# A minibinder against a bacterial Pleckstrin homology domain-containing protein

The starting design was a 70-residue minibinder with two helices laid against a largely helical face of its target, a Pleckstrin homology domain-containing protein from Ammoniphilus sp. CFH 90114. However plausible, the structures and binding effects described here were computed, not measured.

Target sequence: MSLQISLHIQERLEKGKSAQLMQMEASSFFHYLEREMSCTDKVYISKKRMFFYCDQVRYDYKLNGNYIVREVDSKGWIEVCLYVKEFDISPTPGGIKIKLIMQRGTTKWQAQTILAYSL

Starting design: NKQARRRARLARLKKRLAQAIRIFRALLKFGPDDEILLALEPTGRFIFELIEDIRETEREIREGEEAEAQ

Binder helix 1 ran past target Q20, Q23, M24, H31 and E34, and the connecting loop lay over target K17. On binder helix 2, F46 rested against target M24, S27, S28, H31 and Y32. Substitutions always refer to the binder.

## The helical face from target Q20 to E34

The first trial made L27F in helix 1, where leucine only grazed target Q20 and L21. With it, the binder was predicted to grip the target more tightly than the starting design. Phenylalanine packed against both residues, and binder I23 and F30 also gained contact with target Q20. The larger ring probably filled space that leucine had left open. This variant became the running best.

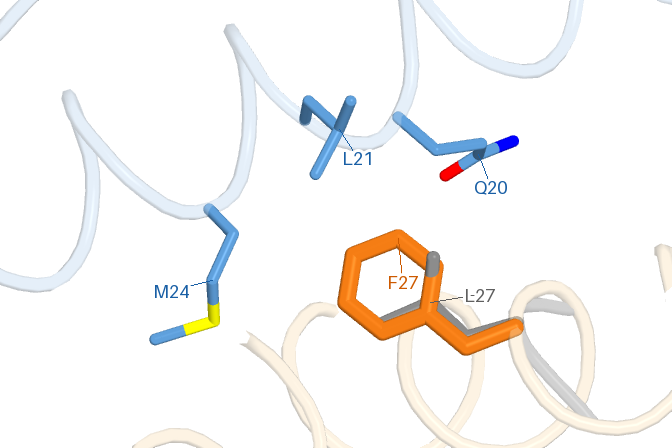
L27F beside target Q20, L21 and M24, with the old side chain in gray, the new one in orange and target residues in blue. Throughout, dashed lines are the polar contacts of just the one model drawn; some don't hold up in repeat predictions, and the text doesn't count them.

Next came L50Y, at a helix 2 leucine that lay against target H31. The predicted consequence was weakened binding. Tyrosine scarcely reached target S27 and H31, and binder R16 lost its packing on that histidine. Despite new contacts toward the target's C-terminus, the bulkier side chain seemed to unsettle the fit, and leucine was retained.

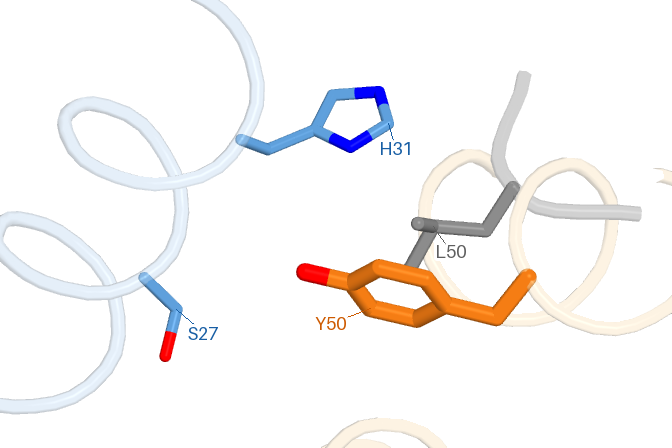
L50Y beside target S27 and H31.

The third trial combined R16D, F27M, E35D and E49K. Binder R16 had packed on target H31 and paired with E34, while binder F27 covered target Q20 and L21. Binder E35 formed a salt bridge with target R104, and binder E49 engaged target Y32 and R35. The variant was predicted to underperform the running best by a wide margin and was discarded. No reliable pose emerged. Both charge reversals could have turned salt bridges into repulsions, although neither was tested alone.

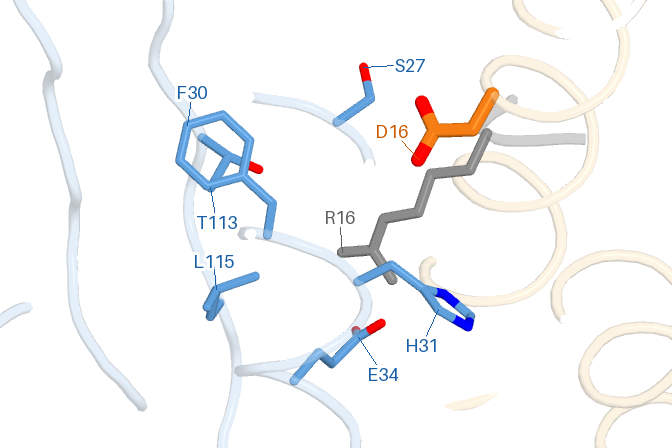
R16D among target S27, F30, H31, E34, T113 and L115.

R5K, R12W and F30E followed. Binder R5 had brushed the target's last residues, binder R12 had paired with target E34, and binder F30 had lain over target G16, K17 and Q20. Predicted binding after these substitutions was far weaker, and they were dropped. The complex could not be modelled with confidence, so the lost salt bridge and the lost loop packing both remained possible causes.

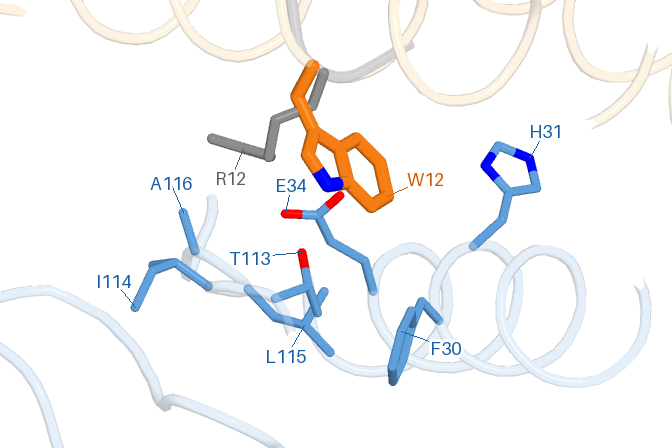
R12W, overlaid on the earlier pose, near target F30, H31, E34 and T113 to A116.

## The edges of the interface and the connecting loop

The fifth trial joined R5K with P42N and E49D. Binder R5 lay loosely by target Y117 to L119, and binder P42 had no lasting contact. Binder E49 hydrogen-bonded to and packed on target Y32, and paired with target R35. The prediction was enhanced binding. The new K5 packed on target L119 and hydrogen-bonded to its backbone, N42 skimmed target M24, and D49 kept only the hydrogen bond to target Y32. Removing a proline may also have steadied helix 2, but the effects could not be separated. All three substitutions were carried forward.

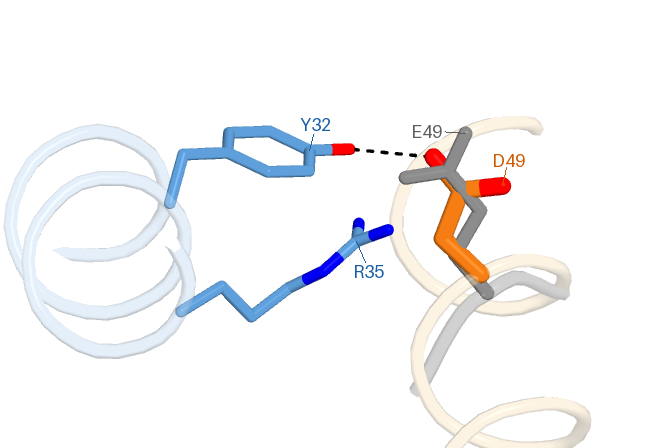
E49D beside target Y32 and R35.

K5R, I23L and F30M were then tried together. The original side chains had touched target L119, target Q23 and M24, and target G16 and K17, respectively. The binder was expected to grip about as tightly as the running best, which stayed in place. Arginine bonded to the backbone of target S118, leucine extended its packing to target Q20, and methionine lay on target K17 and Q20. Similar side chains apparently made comparable contacts in this combination.

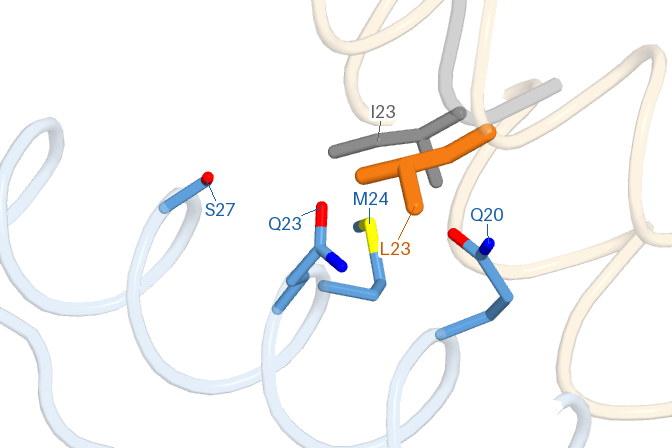
I23L beside target Q20, Q23, M24 and S27.

The seventh trial made R16Q, Q19E and F27L. Binder R16 had held target H31 and E34, binder Q19 had hydrogen-bonded to target S27, and binder F27 had covered target Q20, L21 and M24. The computed consequence was weakened binding, and the set was not kept. Glutamine made little contact, glutamate bonded to target Q23 instead, and leucine packed only on target L21. The loss of a salt bridge and of aromatic bulk may both have contributed.

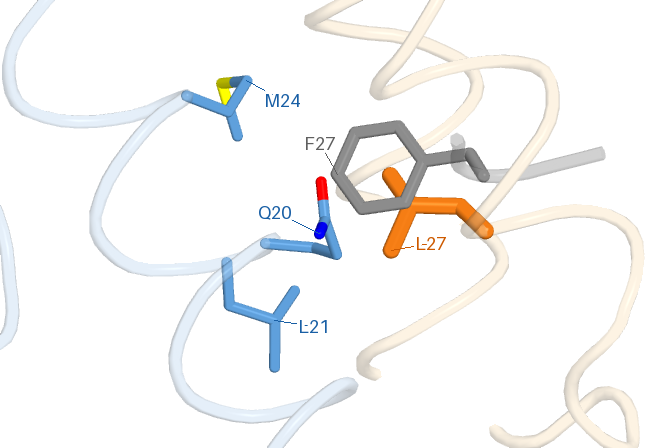
F27L beside target Q20, L21 and M24.

F30M was next made alone, replacing the loop ring that rested on target G16 and K17. The variant was predicted to fall far short of the running best, and phenylalanine stayed. No dependable pose was found. The same methionine had been tolerated alongside K5R and I23L, so its effect seemed to depend on context, in a way the contacts did not explain.

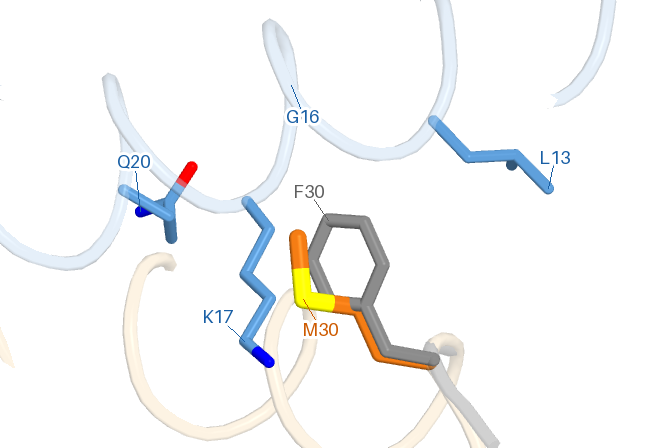
F30M, overlaid on the earlier pose, near target L13, G16, K17 and Q20.

The ninth trial introduced R9Y, F24Y, F48A and E52K. Binder R9 had lightly touched target E34 and R35, and the other three had no steady contact with the target. Modelled binding after these substitutions was stronger, and all four entered the running best. The new Y9 packed against target E34 and L119, while the other positions still made no steady contact. A ring spanning those two residues was a plausible source of the gain, though indirect effects of the other substitutions could not be excluded.

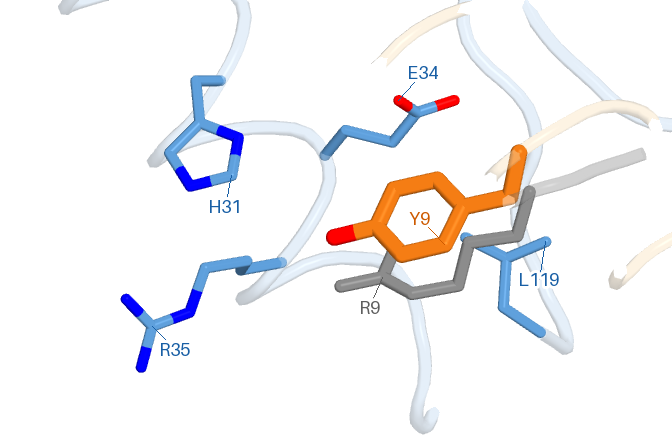
R9Y beside target H31, E34, R35 and L119.

K5Y, Y9T, Q19N and F46S came next. Binder K5 now only skirted the target's C-terminus, binder Y9 lay on target E34 and L119, and binder Q19 bonded to target S27. Binder F46 covered the patch from target M24 to Y32. The prediction was sharply reduced binding, and the variant was set aside. It gave no credible pose. Serine could hardly replace the broad surface of phenylalanine, but the other substitutions may have shared the blame.

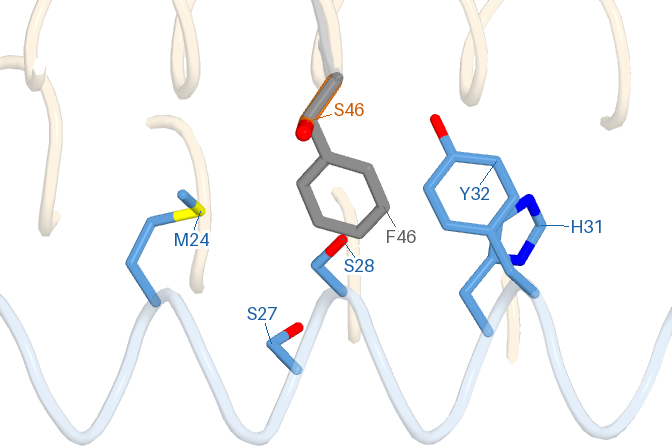
F46S, overlaid on the earlier pose, near target M24, S27, S28, H31 and Y32.

## The surroundings of target K17 and H31

The eleventh trial made L13V, A26D, F30H and E35D. Binder L13 had grazed target H31, binder A26 had touched target Q20, and binder F30 had lain on target K17. Binder E35 had paired with target K17 and R104 and packed on target K17 and L21. The predicted grip was about as tight as that of the running best, which was retained. Valine packed on target H31, D26 added a hydrogen bond to target Q20, and histidine still covered target K17. The shorter D35 kept both salt bridges but lost its packing, so small gains and losses may have cancelled.

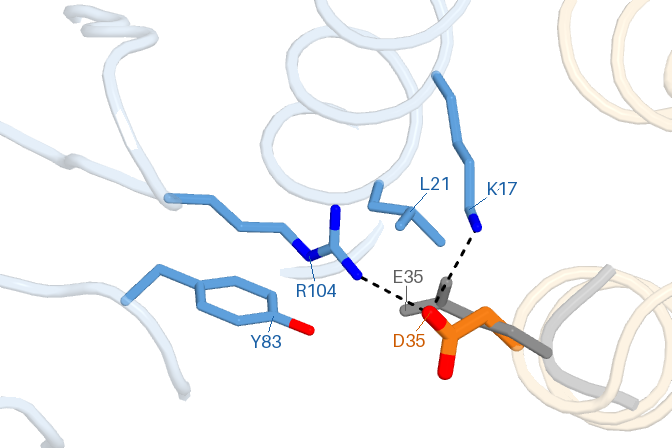
E35D beside target K17, L21, Y83 and R104.

I36W then replaced a helix 2 isoleucine that packed on target K17. The expected consequence was weakened binding, and the substitution was rejected. Tryptophan found no stable contact, and neighbouring binder E35 lost both its packing and its salt bridge with target K17. The large ring probably did not fit where isoleucine had cradled the lysine's aliphatic chain.

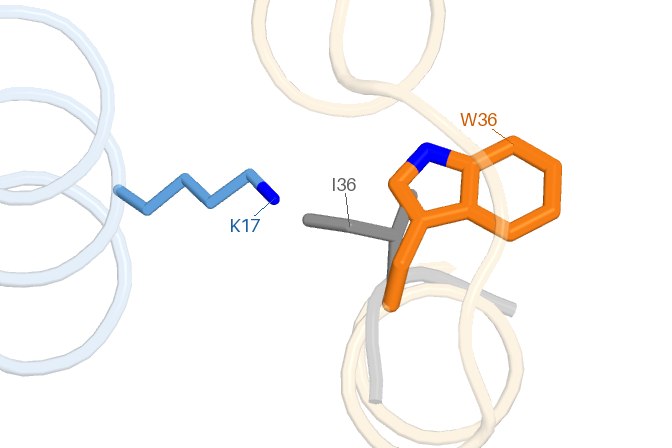
I36W beside target K17.

R16I removed the arginine that packed on and hydrogen-bonded to target H31 and formed a salt bridge with target E34. The variant was predicted to underperform the running best severely and was discarded. Isoleucine made no lasting contact, and packing by binder Y9, A26 and E35 was also reduced. This isolated substitution suggested that the site needed arginine's reach and charged, hydrogen-bonding tip, consistent with the earlier variants carrying aspartate or glutamine.

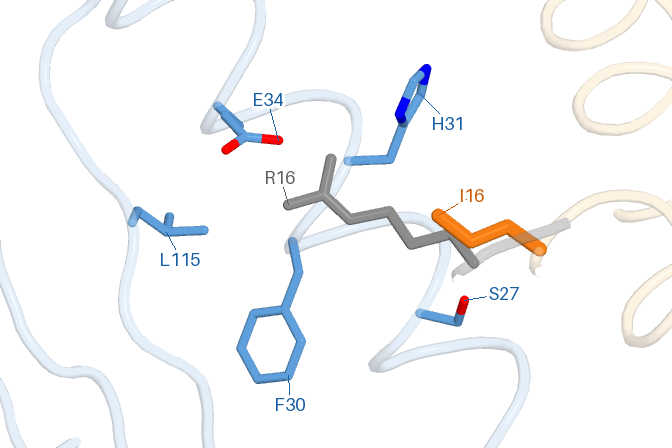
R16I among target S27, F30, H31, E34 and L115.

The fourteenth trial combined Y9L, R16L, A26N and F30Y. The original residues had engaged target E34 and L119, target H31 and E34, target Q20, and target K17, respectively. Computed binding afterwards was weaker, and none was carried forward. Asparagine hydrogen-bonded to target Q20 and tyrosine to the backbone of target K17, but the two leucines made little or no contact. The new bonds apparently could not offset the losses around target H31 and E34 and a broken salt bridge between binder E35 and target K17.

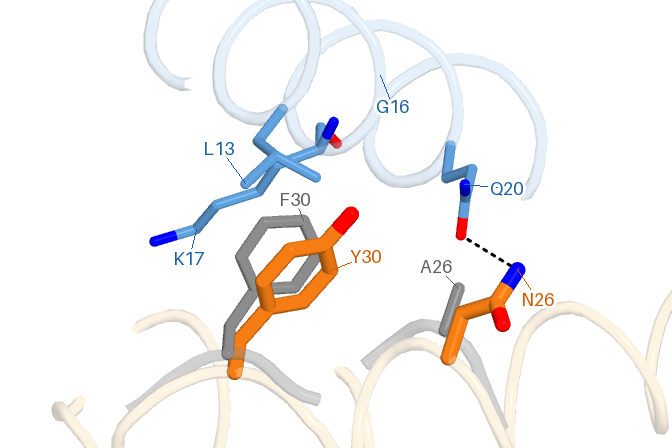
F30Y and A26N near target L13, G16, K17 and Q20, with the old binder overlaid on the new pose.

L50K exchanged the leucine resting on target H31 for a charged side chain. The prediction was greatly reduced binding, so leucine remained. No trustworthy pose was obtained. A positive charge near target H31 and R35 may have been unfavorable, and together with L50Y the result suggested a preference for a compact nonpolar residue.

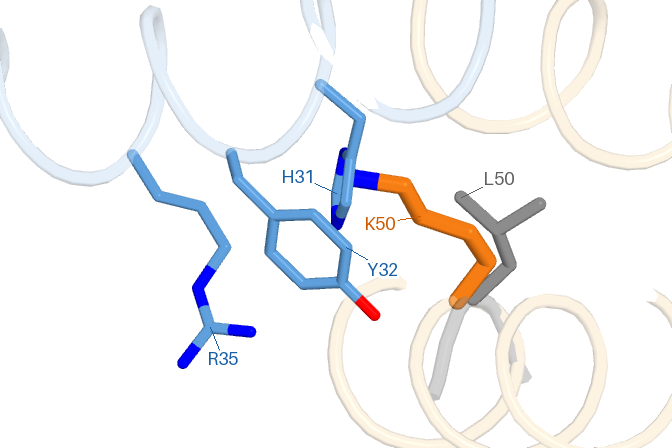
L50K, overlaid on the earlier pose, near target H31, Y32 and R35.

The sixteenth trial made R12F, R16L, L50T and D53H. Both binder arginines had paired with target E34, and binder R16, L50 and D53 had all touched target H31. Binder D53 had also formed a salt bridge with target R35. The binder was predicted to grip far more loosely than the running best and was not kept. It could not be placed with confidence, probably because so much of this network was removed at once.

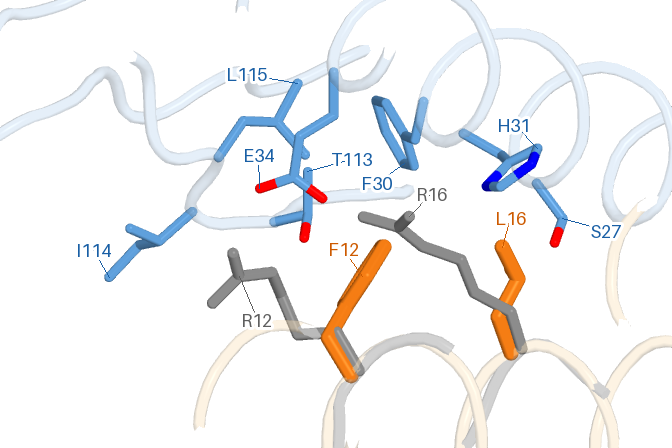
R16L and R12F, overlaid on the earlier pose, near target S27, F30, H31, E34 and T113 to L115.

## The interface as a whole

The overall best design came from the ninth trial and carried R5K, R9Y, F24Y, L27F, P42N, F48A, E49D and E52K. It was predicted to bind far better than the starting design, with a confidently modelled interface.

Final design: NKQAKRRAYLARLKKRLAQAIRIYRAFLKFGPDDEILLALENTGRFIADLIKDIRETEREIREGEEAEAQ

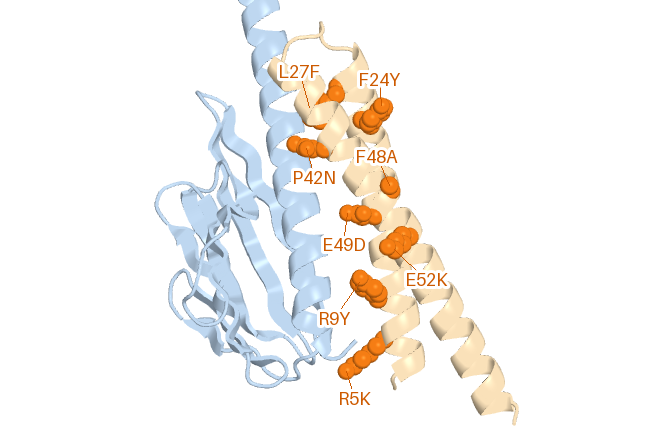
The final complex, with the target in pale blue, the binder in pale orange and side chains that differ from the start as orange spheres.

The predictions favored a binder that surrounded target H31 with an arginine at position 16 and a compact nonpolar leucine at 50. They also favored aromatic bulk at 27, against target Q20 and L21, and a moderately sized aliphatic residue at 36, against target K17. Single substitutions supported each of these preferences.

Evidence was less direct for binder F46 across the central patch, Y9 against target E34 and L119, and Q19 bonded to target S27. The same held for the charge pattern, with binder R12 facing target E34, acids at 33 and 35 facing target K17, and acids at 49 and 53 near target Y32 and R35. At position 30, phenylalanine was the safer choice, since histidine and methionine had been tolerated only in combinations.

The models argued against shortening or neutralizing binder R16, placing large rings at 36 or 50, putting lysine at 50, and stripping the complementary charges opposite target E34 and R35.